# Designing a minibinder against the Marichromatium tail terminator

The target was the tail terminator from Marichromatium, possibly a single domain of it: MPSLLALGPEIVERLAAHLPATVQVLEGRSAEDFARSTQIAPAVYVIYDGGAIAQSRPDARAARITQRWLCVCVARNLRELASGAAALNDAGALADGVLEALMGWQPEGTSQPLTLTDLPTPRYDTGYQMVPLAFTTELVRKTTAA

The starting minibinder: SKQKVLIFREHALILIPIYRWIVPTKKKDLSDEELKEFDSRLDELYKKLDGIPDEELTEEIVKKVLKDAMKVAAEHREFVREKREERNQ

This is the structural model for those sequences.
Amino acid sequence: MPSLLALGPEIVERLAAHLPATVQVLEGRSAEDFARSTQIAPAVYVIYDGGAIAQSRPDARAARITQRWLCVCVARNLRELASGAAALNDAGALADGVLEALMGWQPEGTSQPLTLTDLPTPRYDTGYQMVPLAFTTELVRKTTAA
Amino acid sequence: SKQKVLIFREHALILIPIYRWIVPTKKKDLSDEELKEFDSRLDELYKKLDGIPDEELTEEIVKKVLKDAMKVAAEHREFVREKREERNQ
Repeated sequence: MPSLLALGPEIVERLAAHLPATVQVLEGRSAEDFARSTQIAPAVYVIYDGGAIAQSRPDARAARITQRWLCVCVARNLRELASGAAALNDAGALADGVLEALMGWQPEGTSQPLTLTDLPTPRYDTGYQMVPLAFTTELVRKTTAA
Repeated sequence: SKQKVLIFREHALILIPIYRWIVPTKKKDLSDEELKEFDSRLDELYKKLDGIPDEELTEEIVKKVLKDAMKVAAEHREFVREKREERNQ
């Protein structure tokens, strides 16, 4: 069984494999990822947004745990008319790519695929578009100790 | 390089406001004053980082501010959990 937060790196790897190489995928808990970055945008931040115990078995040897993961698409707001190659410079186009990579994908160690469960309000700060996507999955943790 | 440190600061300045999204707050969970305190702590860190002149900025400074913002978010999440437990008495 992977650790409870091992899903973060797994999501990062999935996105990196399915998004164009020009898109930087960064894990929100890793200051080192941000320190090594050579570009600001386009980027996707993968951030753990908490978990809950959905169900515990009566013998306390197994629990179903929900996890919520936020993928924040970051793009520059100054994009001009573009060829098809520039489709991922807009946060909306980047979000479409994230949805295609993650919706219906079942990470290792989970009991169901990632499900898109929330679309928090986008932010449009000077120079940047930020579009958050919230995904939920479940893990089952149990012990086989005799 | 100085260019990488400036990029790192930009990432941190984008990330700090995002912590408002990842700590759920509902009217019944927290008072207006409690929400304002959380917002103020994040805003203070944002302004501190944004206000450092480029020539004085280092990787260590950006890391420290970012880690402080992560601590603020973690403390707020624990505070919300405690408030929910009090309500369920």

Nothing was measured at the bench, so all structures and effects on binding are computed predictions.

Trial 1. P17I/V72I/E82K was predicted to boost binding. In the binder's first helix, P17 had rested against the target's R123, whereas isoleucine reached D125 and M130. Replacing proline may also have steadied the helix. Binder positions 72 and 82, in the third helix, made no lasting target contact, but the gain could not be assigned to one mutation. This variant became the baseline, the best design so far.

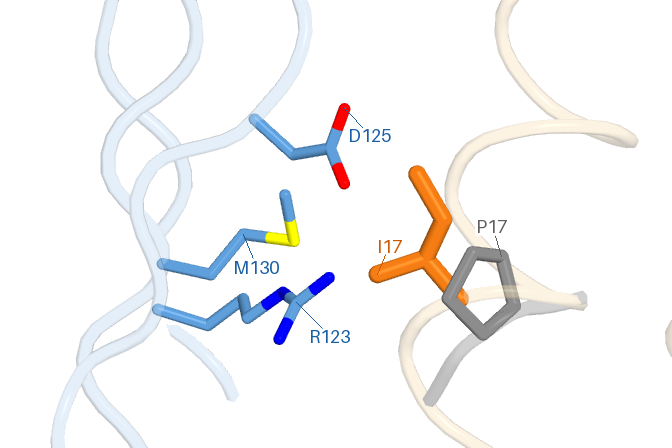
P17I near target R123, D125 and M130, with the old side chain gray, the new one orange and target residues blue. Only one of the repeated predictions is pictured each time, with dashes for its possible hydrogen bonds; the text follows the consensus of the predictions, so the two can differ.

Trial 2. I18P/I22H was predicted to diminish binding sharply. The binder's I18 had covered the target's Y45, I47 and V72, and its I22 had met L70. The variant could not be placed reliably on the target, so its contacts were unknown. Proline may have distorted the first helix while histidine made this stretch less hydrophobic. The baseline stood.

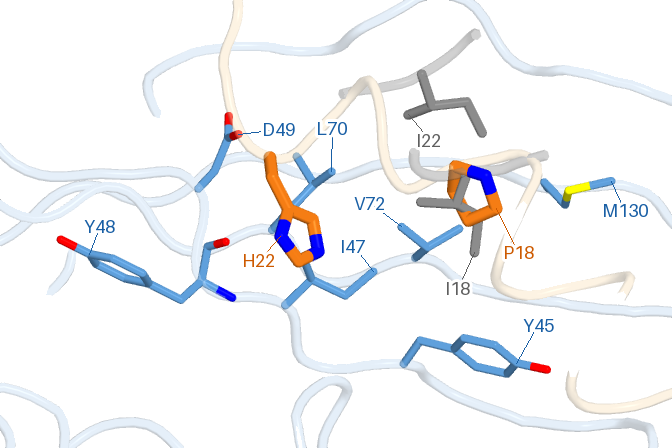
I18P/I22H laid onto the earlier design's pose, near target Y45, I47, L70 and V72.

Trial 3. With E10I/P24S, predicted binding received a boost. Binder position 10 lay against the target's I40 and Y128 both before and after, but isoleucine plausibly suited these neighbors better than a charged glutamate. Position 24, late in the first helix, formed no persistent target contact with either side chain. Both mutations entered the new baseline, their separate effects unresolved.

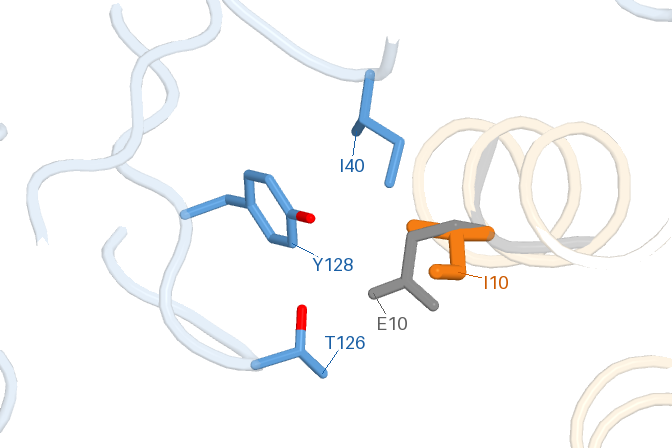
E10I beside target I40, T126 and Y128.

Trial 4. I7F/F8A/L66K greatly diminished predicted binding. The binder's F7 kept the same partners as isoleucine, but A8 retained only the target's F34 and lost A35. In the third helix, K66 stayed beside target A31 and F34 and added a hydrogen bond to the S30 backbone. Thinner nonpolar cover around F34 may have outweighed that bond. The mutations were dropped.

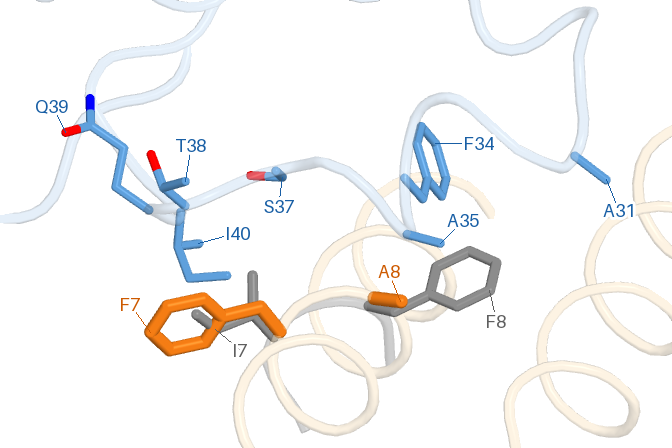
I7F/F8A next to target F34, A35, T38, Q39 and I40.

Trial 5. L15Q/I22V was predicted to diminish binding. The binder's L15 had nestled among the target's F34, Y45 and I47, which polar glutamine merely grazed. The shorter V22 likewise only brushed target L70, where isoleucine had sat firmly. Both changes seemed to loosen the first helix's hydrophobic contact, and neither was kept.

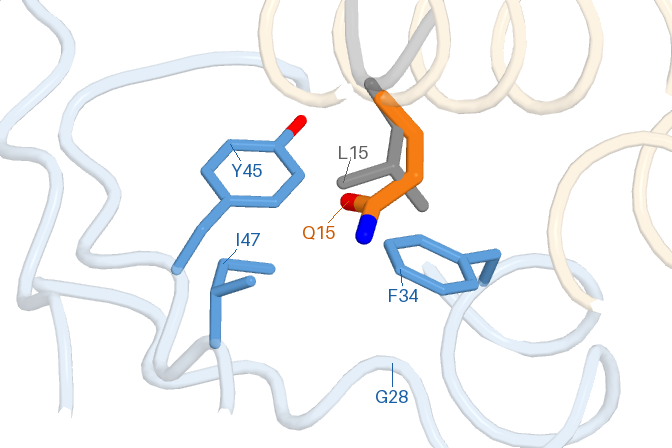
L15Q among target G28, F34, Y45 and I47.

Trial 6. For F8H/L15V/R77N, the prediction was diminished binding. The binder's H8 gained a hydrogen bond to the target's F34 backbone but left A35. V15 reached only Y45 of leucine's partners, and N77, in the third helix, scarcely met target Y48 and D49, along which arginine had lain. Each replacement was smaller and probably covered too little surface. The baseline remained.

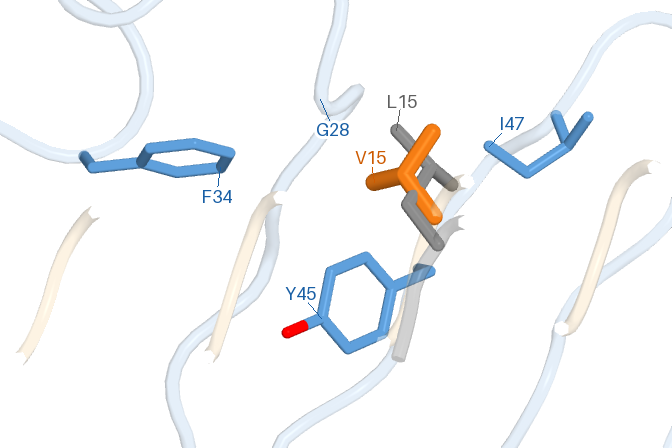
L15V facing target F34, Y45 and I47.

Trial 7. K4Y/F8M/R77L was predicted to diminish binding. The binder's Y4 gave up lysine's contact with the target's R36 to touch A35 and hydrogen-bond to its backbone. M8 preserved phenylalanine's partners. L77 still met target Y48 and D49 and added G50, but removed a positive charge beside the acidic D49. That may have mattered, as may the binder's H11 losing close contact with target S37 and Y45. The variant was set aside.

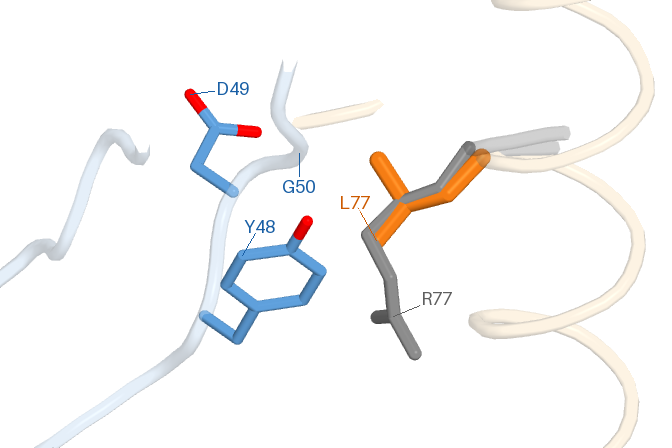
R77L alongside target Y48, D49 and G50.

Trial 8. A steep decline in predicted binding followed K4L/H11S/K26H. The binder's H11, midway along the first helix, had fitted against the target's F34 and I40 while hydrogen-bonding to S37, Y45 and the Q39 backbone. Serine appeared too short to sustain this network. In the binder's loop, H26 lost lysine's salt bridge to target D49, and L4 no longer met target R36. None was carried forward.

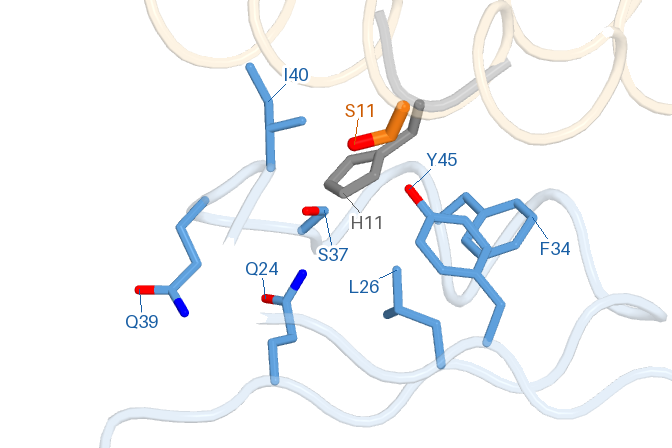
H11S with target F34, S37, Q39, I40 and Y45.

Trial 9. F8I/I17M diminished binding in the prediction. The binder's I8 kept the target's F34 and A35 and added A31. At position 17, isoleucine had by now spanned target R123, D125 and M130, but methionine met only D125. A flexible, unbranched chain may have filled this site less well. The baseline was unchanged.

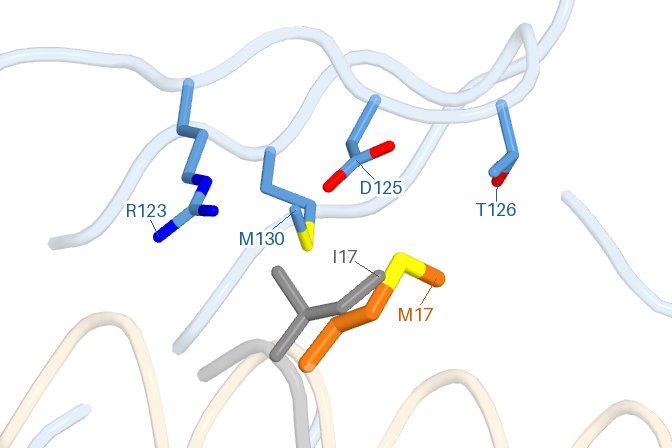
I17M near target R123, D125 and M130.

Trial 10. I17Q/I22E was predicted to diminish binding severely. The binder's Q17 lost the target's R123 and only skimmed D125 and M130. E22 left target L70 and lay against D49, bringing negative charges together. Lost hydrophobic contact and charge repulsion were both likely costs, and the pair was discarded.

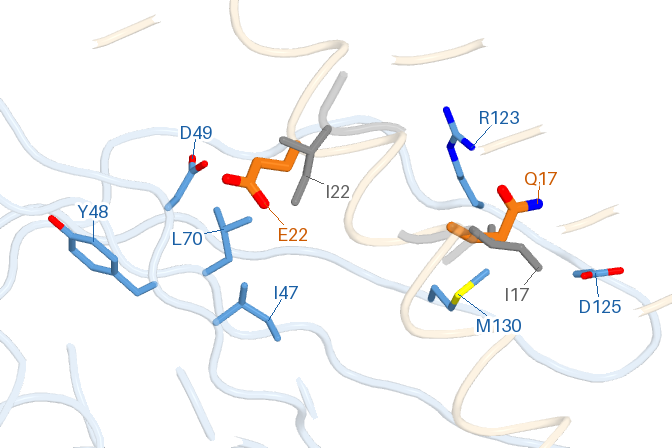
I17Q/I22E with target D49, L70, R123, D125 and M130.

Trial 11. Under H11L/K63I/L66F, predicted binding diminished greatly. The binder's L11 still touched the target's I40 and Y45, but leucine could not make histidine's hydrogen bonds. In the third helix, I63 remained peripheral, as lysine had been, and F66 kept leucine's contacts with target A31 and F34. Position 11 was thus the likeliest cause. The baseline held.

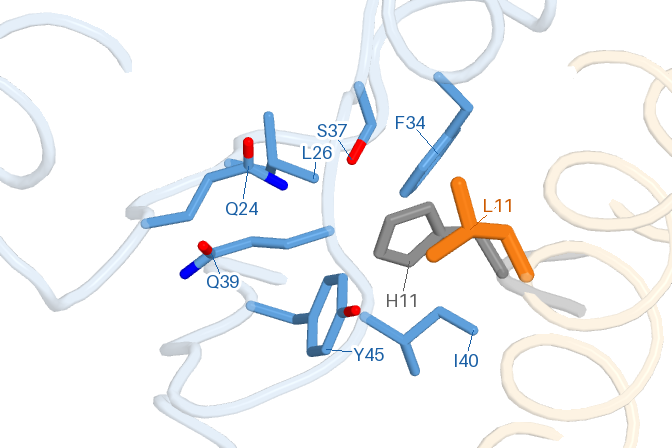
H11L beside target S37, Q39, I40 and Y45.

Trial 12. F8M/I14D was predicted to leave binding about the same. The binder's M8 again preserved contact with the target's F34 and A35. I14 had lain between target Y45 and Y128; aspartate lost Y128 but hydrogen-bonded to Y45 and formed a salt bridge with R76. These polar partners perhaps compensated for the lost hydrophobic contact. The variant was not adopted.

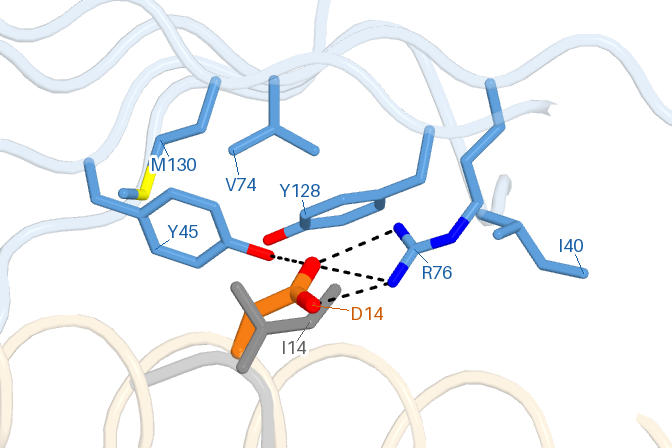
I14D near target Y45, R76 and Y128.

Trial 13. H11A/E59W was predicted to diminish binding by a wide margin. The binder's A11 lost all of histidine's hydrogen bonds and hardly reached the target's F34, I40 and Y45. In the third helix, W59 settled against target A35, which glutamate had only grazed. This added contact apparently could not offset the vacated histidine site, and both mutations were dropped.

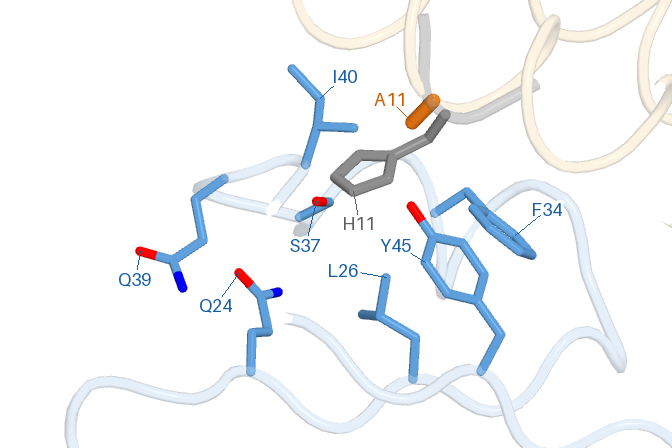
H11A facing target F34, S37, Q39, I40 and Y45.

Trial 14. H11I/I18W/K26G led to diminished predicted binding. The binder's I11 retained the target's F34, I40 and Y45 without any hydrogen bond. The bulky W18 left target Y45 and I47, kept V72, and spread over L70, R123, M130 and P132. G26 lost the salt bridge to target D49. The new nonpolar contacts may have partly cushioned the polar losses, but the baseline stayed.

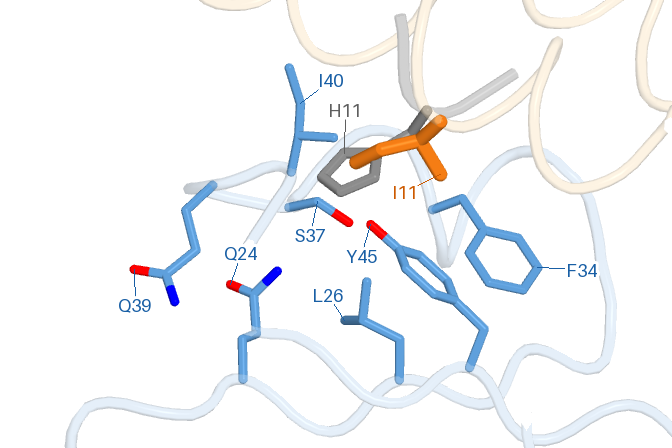
H11I among target F34, S37, Q39, I40 and Y45.

Trial 15. W21F/D43L made no appreciable difference to predicted binding. The binder's F21 lay against the target's P120 and P132 just as tryptophan had, suggesting that a smaller aromatic ring sufficed for these prolines. Position 43, in the second helix, had no stable target contact before or after. The baseline was retained.

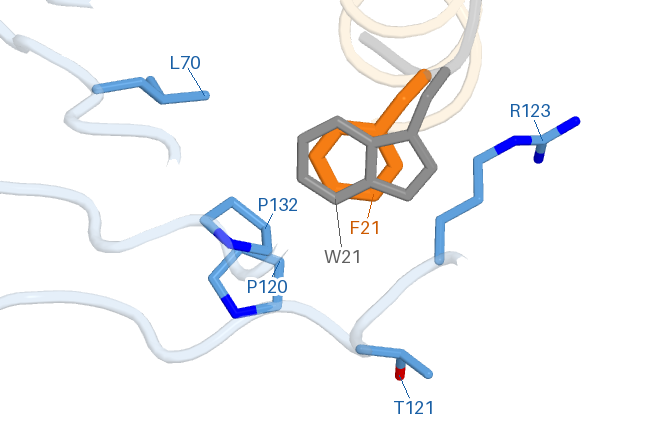
W21F against target P120 and P132.

Trial 16. With I10P/K63F, predicted binding held roughly steady. The binder's P10 kept the target's I40 but lost Y128. F63 covered target A31, E32 and A35, where lysine had only brushed A31. A gain on the third helix may have balanced a loss on the first, or both effects may have been small. Neither mutation was kept.

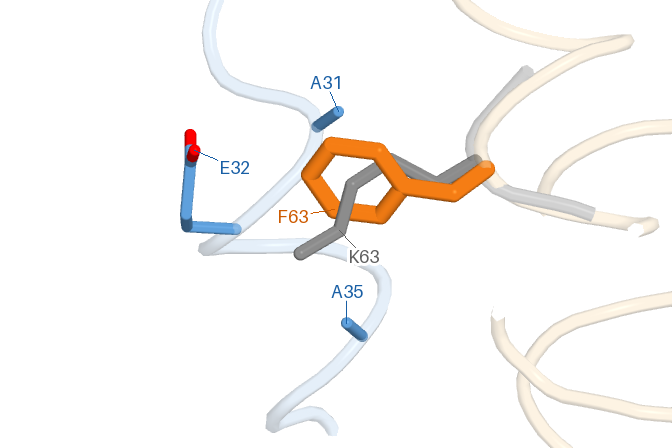
K63F next to target A31, E32 and A35.

Trial 17. L15A/I17L was predicted to diminish binding. The binder's A15 touched only the target's F34, abandoning Y45 and I47, while L17 kept target D125 and M130 but lost R123. Both replacements were nonpolar, so size and shape seemed to matter as well as hydrophobicity. The baseline persisted.

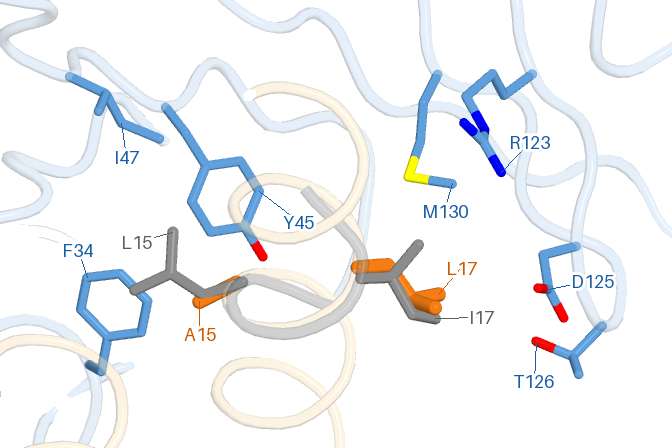
L15A/I17L with target F34, Y45, I47, R123, D125 and M130.

Trial 18. H11Y/L15V diminished predicted binding drastically. The binder's Y11 kept the hydrogen bond to the target's Q39 backbone and added one to Q24, but lost those to S37 and Y45. V15 reached only target F34, and the binder's I7 lost target T38 and Q39. The larger ring may have displaced the helix, although L15V confounded that reading. The variant was discarded.

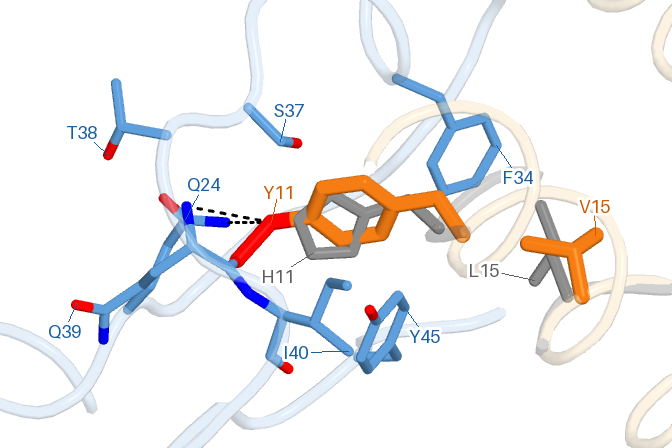
H11Y/L15V near target Q24, F34, S37, Q39, I40 and Y45.

The best design overall came from trial 3 and carried E10I/P17I/P24S/V72I/E82K. It was predicted to bind far better than the starting design, with a confidently modelled interface: SKQKVLIFRIHALILIIIYRWIVSTKKKDLSDEELKEFDSRLDELYKKLDGIPDEELTEEIVKKVLKDAMKIAAEHREFVRKKREERNQ

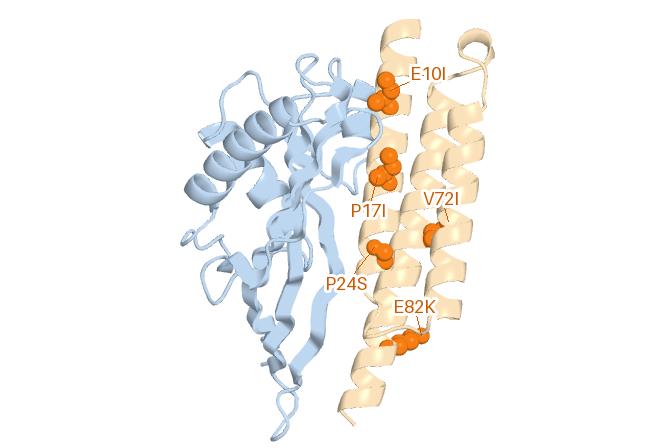
The final complex, with the target pale blue, the binder pale orange and side chains that differ from the start as orange spheres.

The predictions favored an interface carried by the binder's first helix, though mutations always came in groups and each position's role was inferred. Histidine at 11 supplied both a ring and hydrogen bonds to the target's S37, Y45 and Q39 backbone; every variant replacing it fared worse. Around it, the favored binder side chains were hydrophobic: isoleucine at 10 for target I40 and Y128, leucine at 15 for F34, Y45 and I47, isoleucine at 17 for R123, D125 and M130, and isoleucines at 18 and 22 for the strand surface around V72 and L70. The binder's L66 and M70 added cover near target A31, and its K26 and R77 placed positive charge beside target D49.

Some latitude appeared for methionine at binder position 8, aspartate at 14 and phenylalanine at 21 or 63, without a predicted gain. The predictions argued against replacing the binder's H11, shrinking L15, putting proline at 18, making 15, 17 or 22 polar, or bringing an acidic side chain against the target's D49.